A phenylalanine on a loop of the target, an AraC family transcriptional regulator from Bacillota, meets side chains from both helices of a 79-residue minibinder.

The target sequence: MEIVRVVELPRCSMVSSGCSTEQDPFTEDGLLMRFDRWWSAVDAERQDKFFPRDFMWFDRERNGLVWYYAASPMPATTEGFEIIDFPGGMYAAAVARDGDDEDGNRVRKTIADWIVDSGSLEFDPSRGHSELFHVITSTAAAEALGYSQLEILVPVRPRL

The starting binder: SEEEEIVDFMRGLLYAYAFKNGNDDPEEVEEYVEKFRDLVEEEWDSEDDDSDVLVIPLPLPDGLGVTIYFIFKEPKKKK

Computed backbone of the complex, before any changes:
Amino acid sequence: MEIVRVVELPRCSMVSSGCSTEQDPFTEDGLLMRFDRWWSAVDAERQDKFFPRDFMWFDRERNGLVWYYAASPMPATTEGFEIIDFPGGMYAAAVARDGDDEDGNRVRKTIADWIVDSGSLEFDPSRGHSELFHVITSTAAAEALGYSQLEILVPVRPRL
Amino acid sequence: SEEEEIVDFMRGLLYAYAFKNGNDDPEEVEEYVEKFRDLVEEEWDSEDDDSDVLVIPLPLPDGLGVTIYFIFKEPKKKK
């Protein structure tokens, strides 16, 4: 069961992996896996309360995946990864099964329909991405459950 | 019930977030779930027709914050 909700993300600095155009974006020693190792080490020194700090999106212009991490505080070095100014704002969000394209497409349609039905919100094309997503199920939990969960966040703004 | 479905969803979401971030303290998660349950129950029993949004702040370290809004559908049977 999915419930669509609005998530308001803060405007903040984030660290970016850059755009990965590798055939397998998660190949060992590839851009995204090097980024994952870096931010996971930074994140291990911090106690998050309950919200994931990493976000991915697909950059259609560069045809590749980009991964962001919201470091707070920002570490003294980001190991050559770029710091970006993340605009923040409201997102309509729901959860799909990771790796299940049919379920992902169904949930994206559910979110889109929910935005229209709200009467008060609309898609916000000004954020620089059409959606953000992140896996919210640890590897160990996914092995026990038999699937992994992907949170999809679609940028929205008040309608005029 | 729709109320129970929302609470069960939030419990699952909070556990997923906690596990992903290496937080395996179920007592902390359940305390937050109980506060959330109380907010949902108060909203469901409210006679105030203007109360249709549940606001859940999730604090982050160093003063950053994420806010989650659940938007309840208005009952059709009352004005």

That residue is the target's Phe50. Elsewhere in the site, the binder's second strand pairs with the target's backbone at Val6 and Glu8. Every structure and change in binding described here is computed, and none is measured. Each mutant carries one or two swaps in the binder and is compared with the incumbent, the best design so far.

## P61E

Binder Pro61, on the first strand, only grazes target Asp48. Does P61E enhance binding to the target?

Yes, it enhances predicted binding, and this mutant becomes the incumbent. Glu61 lies against target Arg46, Gln47 and Asp48 and hydrogen-bonds to the backbone of the last two, while its own backbone bonds to Asp48. Proline lacks an amide hydrogen, so replacing it probably frees the backbone to bond, outweighing the like charge nearby.

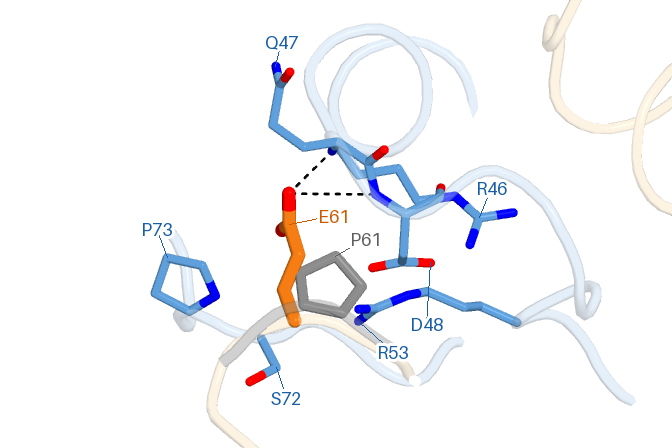
P61E beside target Arg46, Gln47 and Asp48, with the old side chain gray, the new one orange and target residues blue. Here and below, any dashes link polar atoms that lie close in one sampled model; some don't hold up in repeat predictions, and the text doesn't count them.

## A18K and L58E

Binder Ala18 rests on target Phe50, and binder Leu58 brushes target Phe51. Do A18K and L58E make a better or a worse binder?

A far worse one, by prediction. The mutant cannot be placed reliably on the target. Charges beside two aromatic rings may be costly, but either swap could be responsible.

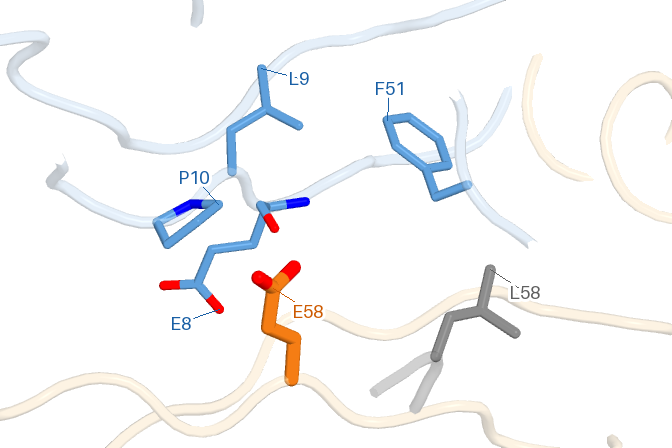
L58E, overlaid on the incumbent's pose, near target Leu9, Pro10 and Phe51.

## Y69W

On the second strand, binder Tyr69 pairs with target Val6, packs against it and Glu8, and hydrogen-bonds to the latter. Could Y69W cost the binder some grip?

Yes, the modelled grip loosens. Trp69 keeps the hydrogen bonds but loses the packing against Glu8, and binder Asn21 loses its bond to the backbone of target Phe51. The larger ring may fit this strand edge less well.

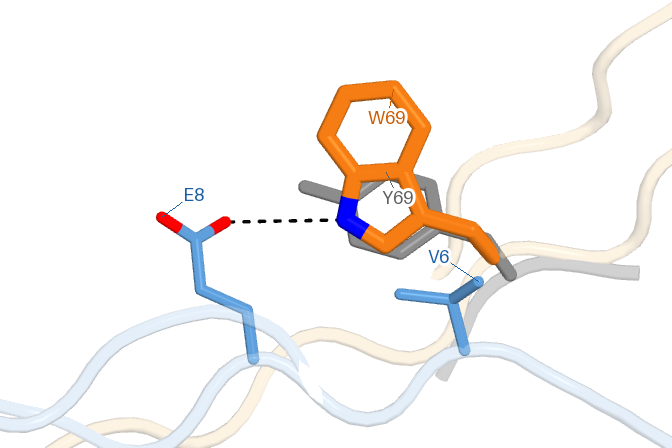
Y69W with target Val6 and Glu8.

## D62H and F70E

Binder Asp62 hydrogen-bonds from a loop to target Ser72, while binder Phe70 covers target Ile3 and Arg5. Does binding survive D62H and F70E intact?

No, it is predicted to weaken greatly, and no trustworthy pose emerges. Glutamate is probably a poor substitute for a ring lying against isoleucine, though the loop swap may also contribute.

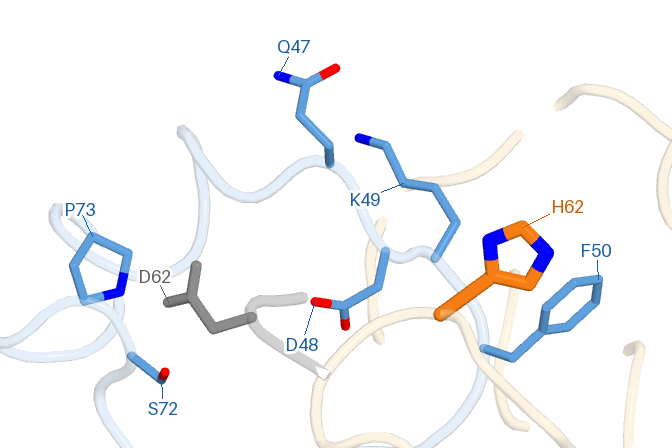
D62H, overlaid on the incumbent's pose, near target Asp48, Ser72 and Pro73.

## I6L and F70M

Binder Ile6 has no lasting target contact, whereas Phe70 sits against target Ile3 and Arg5. Does the I6L and F70M mutant enhance binding?

No, it reduces computed binding. Leu6 only skims Ile3, Met70 barely reaches Ile3 and Arg5, and binder Lys20 leaves target Pro52. Both replacements of Phe70 are consistent with a preference for a broad ring, although neither comes alone.

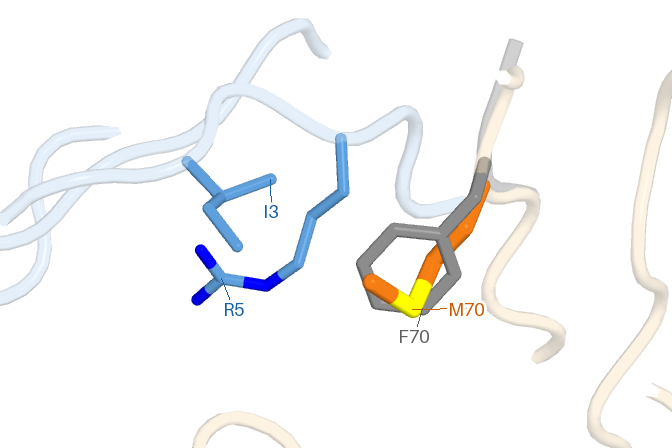
F70M with target Ile3 and Arg5.

## Y32G and L58M

Binder Tyr32, on the second helix, leans on target Phe50, and binder Leu58 lightly touches target Phe51. Is the binder better or worse with Y32G and L58M?

Worse, in the model. Neither new residue holds a target contact, and binder Asn21 loses its bond to Phe51. Glycine removes an aromatic partner for Phe50 and may also loosen the helix, but its share of the loss is unknown.

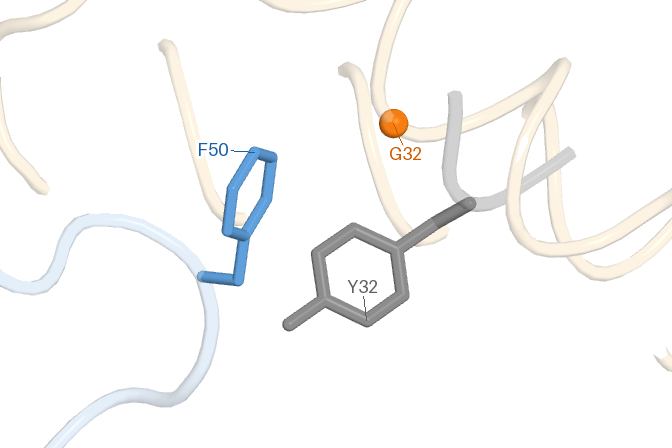
Y32G with target Phe50.

## G12E and L14F

On the binder's first helix, Gly12 makes no stable target contact and Leu14 just grazes target Phe50. Could G12E and L14F cost some grip?

No, the predicted grip tightens, and both swaps join the incumbent. Phe14 settles against Phe50 while Glu12 finds no steady partner. Binder Asn21 and Val66 lose contacts with target Phe51 and Leu9, respectively. Ring packing could explain the gain, as could a helix steadied by replacing glycine.

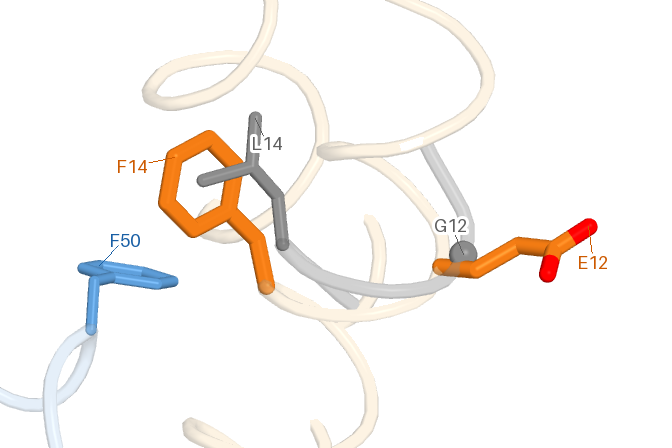
L14F and G12E with target Phe50.

## E5K and Y32L

Binder Glu5 has no steady partner in the incumbent, and Tyr32 lies against target Phe50. Does binding come through E5K and Y32L intact?

No, computed binding weakens sharply. Lys5 finds no partner and Leu32 still meets Phe50, while binder Leu13 and Asn21 even gain contacts. These changes do not explain so large a loss.

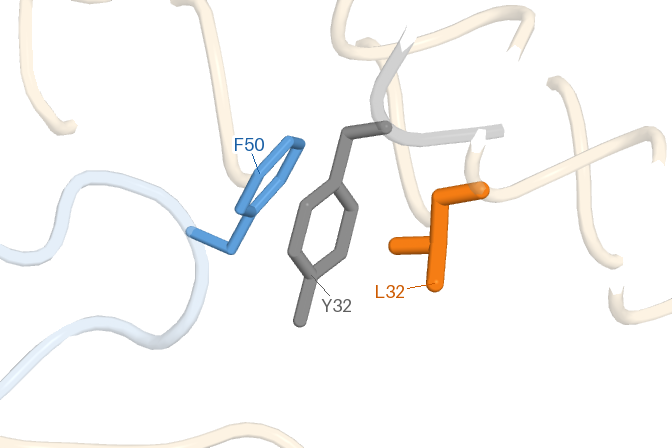
Y32L with target Phe50.

## N23L and D52N

In the binder's loops, Asn23 touches target Lys49 and Asp52 has no regular target contact. Do N23L and D52N enhance binding?

Yes, predicted binding improves, making this the incumbent. Leu23 reaches both Lys49 and Phe50 of the target, while Asn52 stays unengaged. Binder Asn21 gains a backbone hydrogen bond to Lys49, and binder Glu5 and Phe70 pick up target Met1 and Ile3, respectively. Extra nonpolar cover for Phe50 is a plausible cause, though removing a negative charge may help too.

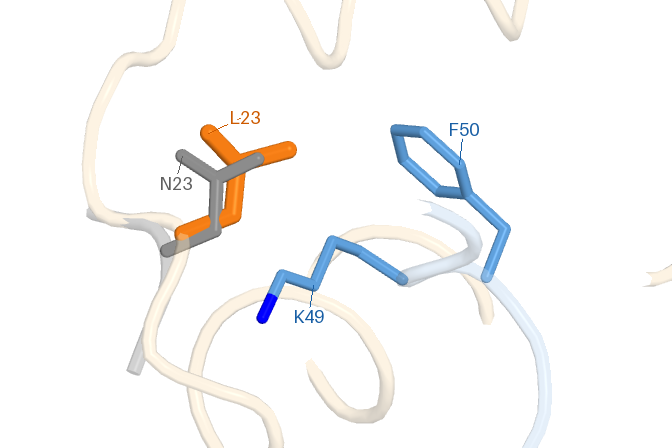
N23L with target Lys49 and Phe50.

## Y17I and K73I

Binder Tyr17 nestles among target Phe50, Phe51, Pro52 and Ile136 and hydrogen-bonds to target Arg5 and Glu151. Binder Lys73 has no steady contact. Do Y17I and K73I leave a better or a worse binder?

A worse one, as modelled. Ile17 keeps the nonpolar neighbors but loses the hydrogen bonds, and contacts shift along the first helix. Ile73 now touches target Asp117. The missing tyrosine hydroxyl may account for the decline.

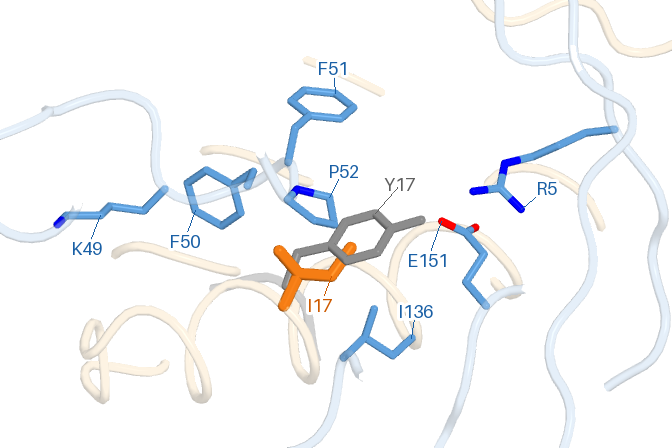
Y17I among target Arg5, Phe50, Phe51, Pro52, Ile136 and Glu151.

## E5Q and E28L

Binder Glu5 now rests on target Met1, and binder Glu28 skims target Phe50. Could E5Q and E28L loosen the binder's hold?

No, the predicted hold stays about as before, and the incumbent remains. Gln5 trades Met1 for a faint touch on target Ile3, and Leu28 still only skims Phe50. Neither acid appears essential.

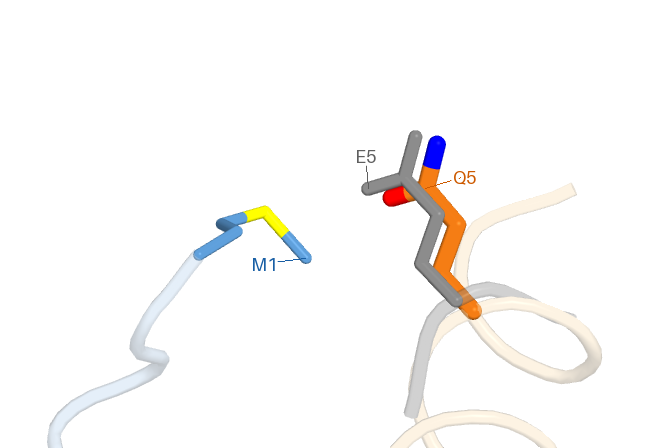
E5Q with target Met1.

## Y17H and I71K

Binder Tyr17 bridges target Arg5 and Glu151, while Ile71, on the second strand, lies against target Trp114. Does binding survive Y17H and I71K intact?

No, it weakens greatly in the prediction. His17 keeps the nonpolar contacts without the bridge. Lys71 abandons Trp114 for target Ser118 and a hydrogen bond to target Ser120. Either lost interaction could matter.

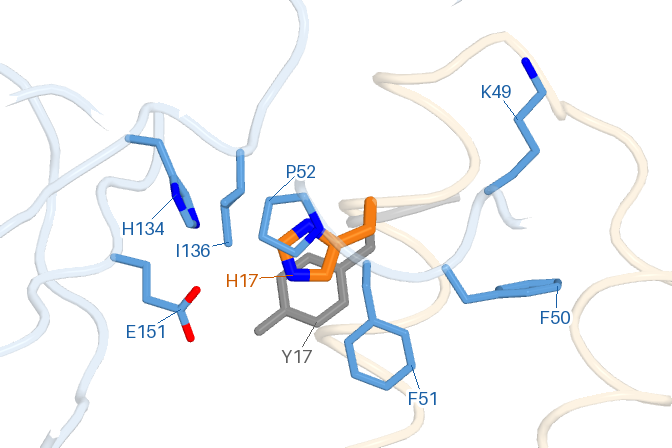
Y17H among target Phe50, Phe51, Pro52, Ile136 and Glu151.

## Y17H and E28L

Binder Tyr17 bonds to target Arg5 and Glu151, and binder Glu28 sits at the fringe of target Phe50. Does pairing Y17H with E28L enhance binding?

No, it greatly reduces modelled binding. His17 again loses those bonds, while Leu28 stays at the fringe. Since E28L is tolerated alongside E5Q, suspicion falls on histidine, which is probably too short to reach tyrosine's polar partners.

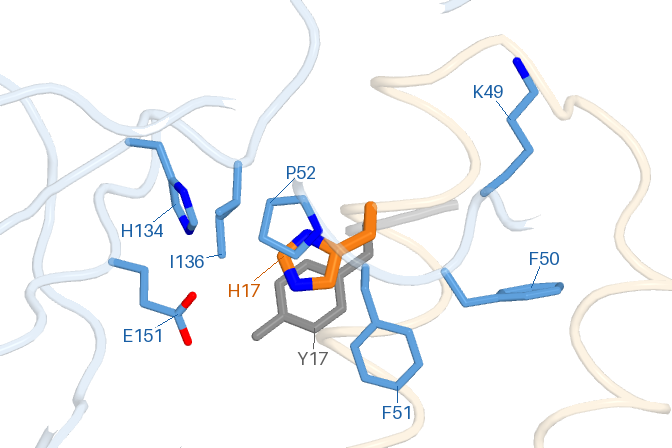
Y17H with target Phe50, His134, Ile136 and Glu151.

## F14L and E61A

Binder Phe14 meets target Phe50, and binder Glu61 lies along target Arg46, Gln47 and Asp48. Would you expect a better or a worse binder from F14L and E61A?

Neither; predicted binding stays comparable, so the incumbent stands. Leu14 also packs against Phe50. Ala61 touches Gln47 and bonds through its backbone to target Asp48 and Arg53. This suggests that P61E helps mainly by removing proline, and that position 14 need not be aromatic.

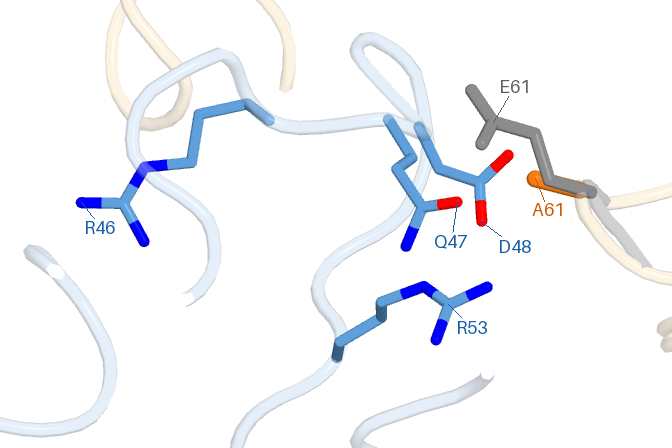
E61A with target Arg46, Gln47, Asp48 and Arg53.

## K20R

Binder Lys20 forms a salt bridge with target Asp54, bonds to the backbone of target Val135, and touches target Pro52 and Ile136. Could K20R cost some grip?

No, the computed grip is much the same, and the swap is not kept. Arg20 preserves the bridge and the bond while exchanging Pro52 for target Thr137. Either long, positive side chain seems to serve.

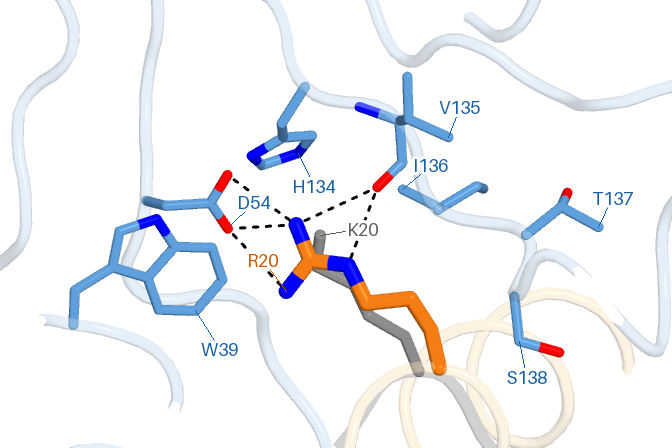
K20R with target Asp54, Val135, Ile136 and Thr137.

## F19M and V29M

Binder Phe19 brushes target Ser138, and binder Val29 presses on target Phe50. Does binding survive F19M and V29M intact?

Yes, it is predicted to hold about level, leaving the incumbent in place. Met19 grazes target Ser138 and Ala141, and Met29 maintains the Phe50 contact. Flexible, nonpolar methionine apparently fills both roles.

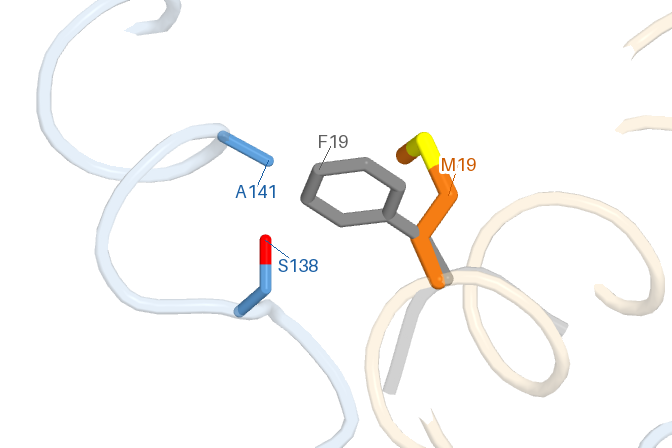
F19M with target Ser138 and Ala141.

## Y17H and F19I

Binder Tyr17 links target Arg5 and Glu151, whereas binder Phe19 scarcely reaches target Ser138. Does the Y17H and F19I mutant enhance binding?

No, it reduces predicted binding. His17 drops the polar links and Ile19 has no lasting contact. Binder Phe14 and Leu58 gain packing against target Phe51, which seemingly cannot make up for the missing bonds.

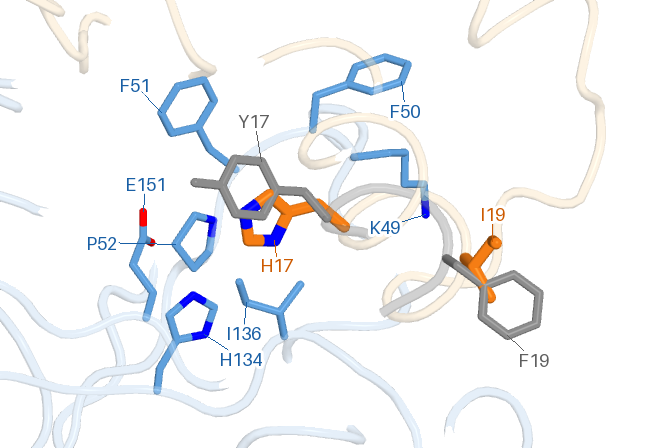
Y17H and F19I with target Phe50, Phe51, Pro52, Ile136 and Glu151.

## A18S

Binder Ala18 touches target Phe50 and shares a backbone hydrogen bond with target Lys49. Does A18S make the binder better or worse?

Neither; it stays comparable in the model and is not carried forward. Ser18 retains both interactions, probably because it is nearly as small as alanine, unlike the lysine tried earlier.

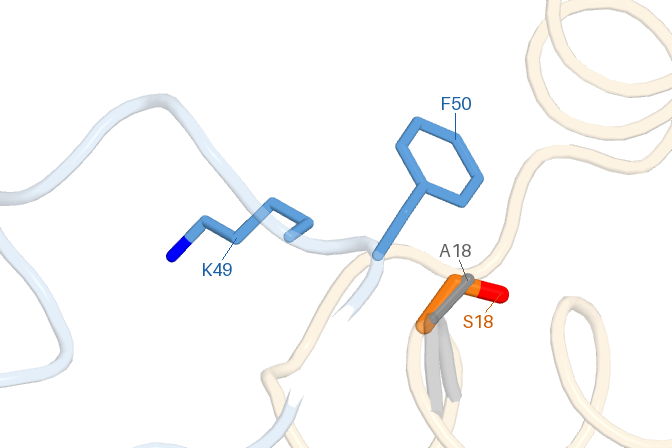
A18S with target Lys49 and Phe50.

## L13Q and Y17I

Binder Leu13 lightly touches target Arg5, Val95, Ile136 and Glu151, and binder Tyr17 bonds to that same arginine and glutamate. Could L13Q and Y17I cost the binder some grip?

Yes, the predicted grip loosens greatly. Gln13 grazes target Val95, Ile136 and Gln149, Ile17 cannot make tyrosine's bonds, and binder Ala18 loses its backbone bond to target Lys49. The lost hydroxyl is again a likely factor, perhaps compounded by polar glutamine among nonpolar neighbors.

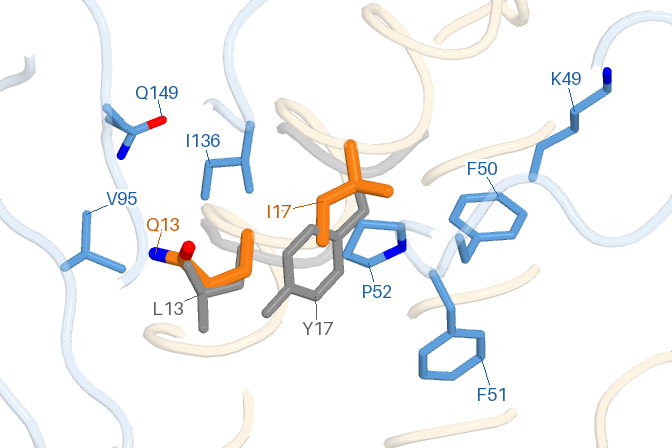
Y17I and L13Q with target Phe50, Val95, Ile136 and Gln149.

## What the target asks of a binder

The best design carries P61E, G12E, L14F, N23L and D52N. It has a confidently modelled interface and is predicted to bind far better than the starting binder.

Its sequence: SEEEEIVDFMRELFYAYAFKNGLDDPEEVEEYVEKFRDLVEEEWDSEDDDSNVLVIPLPLEDGLGVTIYFIFKEPKKKK

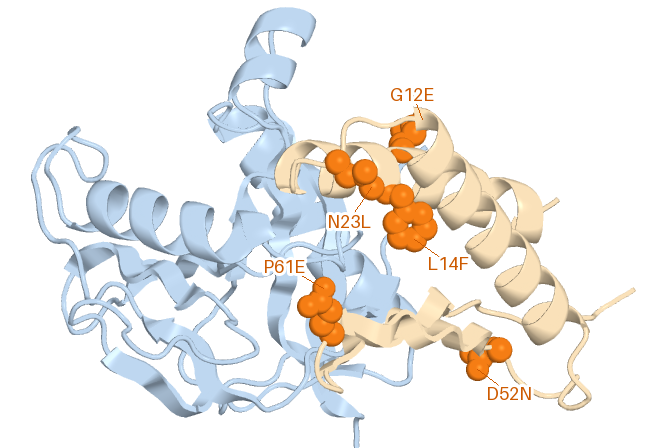
The whole final complex, with the target pale blue, the binder pale orange and side chains that differ from the start as orange spheres.

The predictions most consistently favor tyrosine at binder position 17, with its ring among nonpolar residues and hydrogen bonds to target Arg5 and Glu151. Every mutant with histidine or isoleucine there fares worse, though each carries a second swap. Nearby, position 20 can pair with target Asp54 through lysine or arginine.

Around target Phe50, the predictions favor a largely nonpolar collar on the binder: phenylalanine or leucine at 14, leucine at 23, valine or methionine at 29, tyrosine at 32, and a small residue at 18. On the binder's strands, they favor a backbone free to hydrogen-bond at 61, with Tyr69, Phe70 and Ile71 retained.

The clearest things to avoid are proline at 61 and tryptophan at 69. Paired swaps also argue, less directly, against charges at 18, 58, 70 and 71, and against giving up the binder's Tyr17, Tyr32 or Phe70.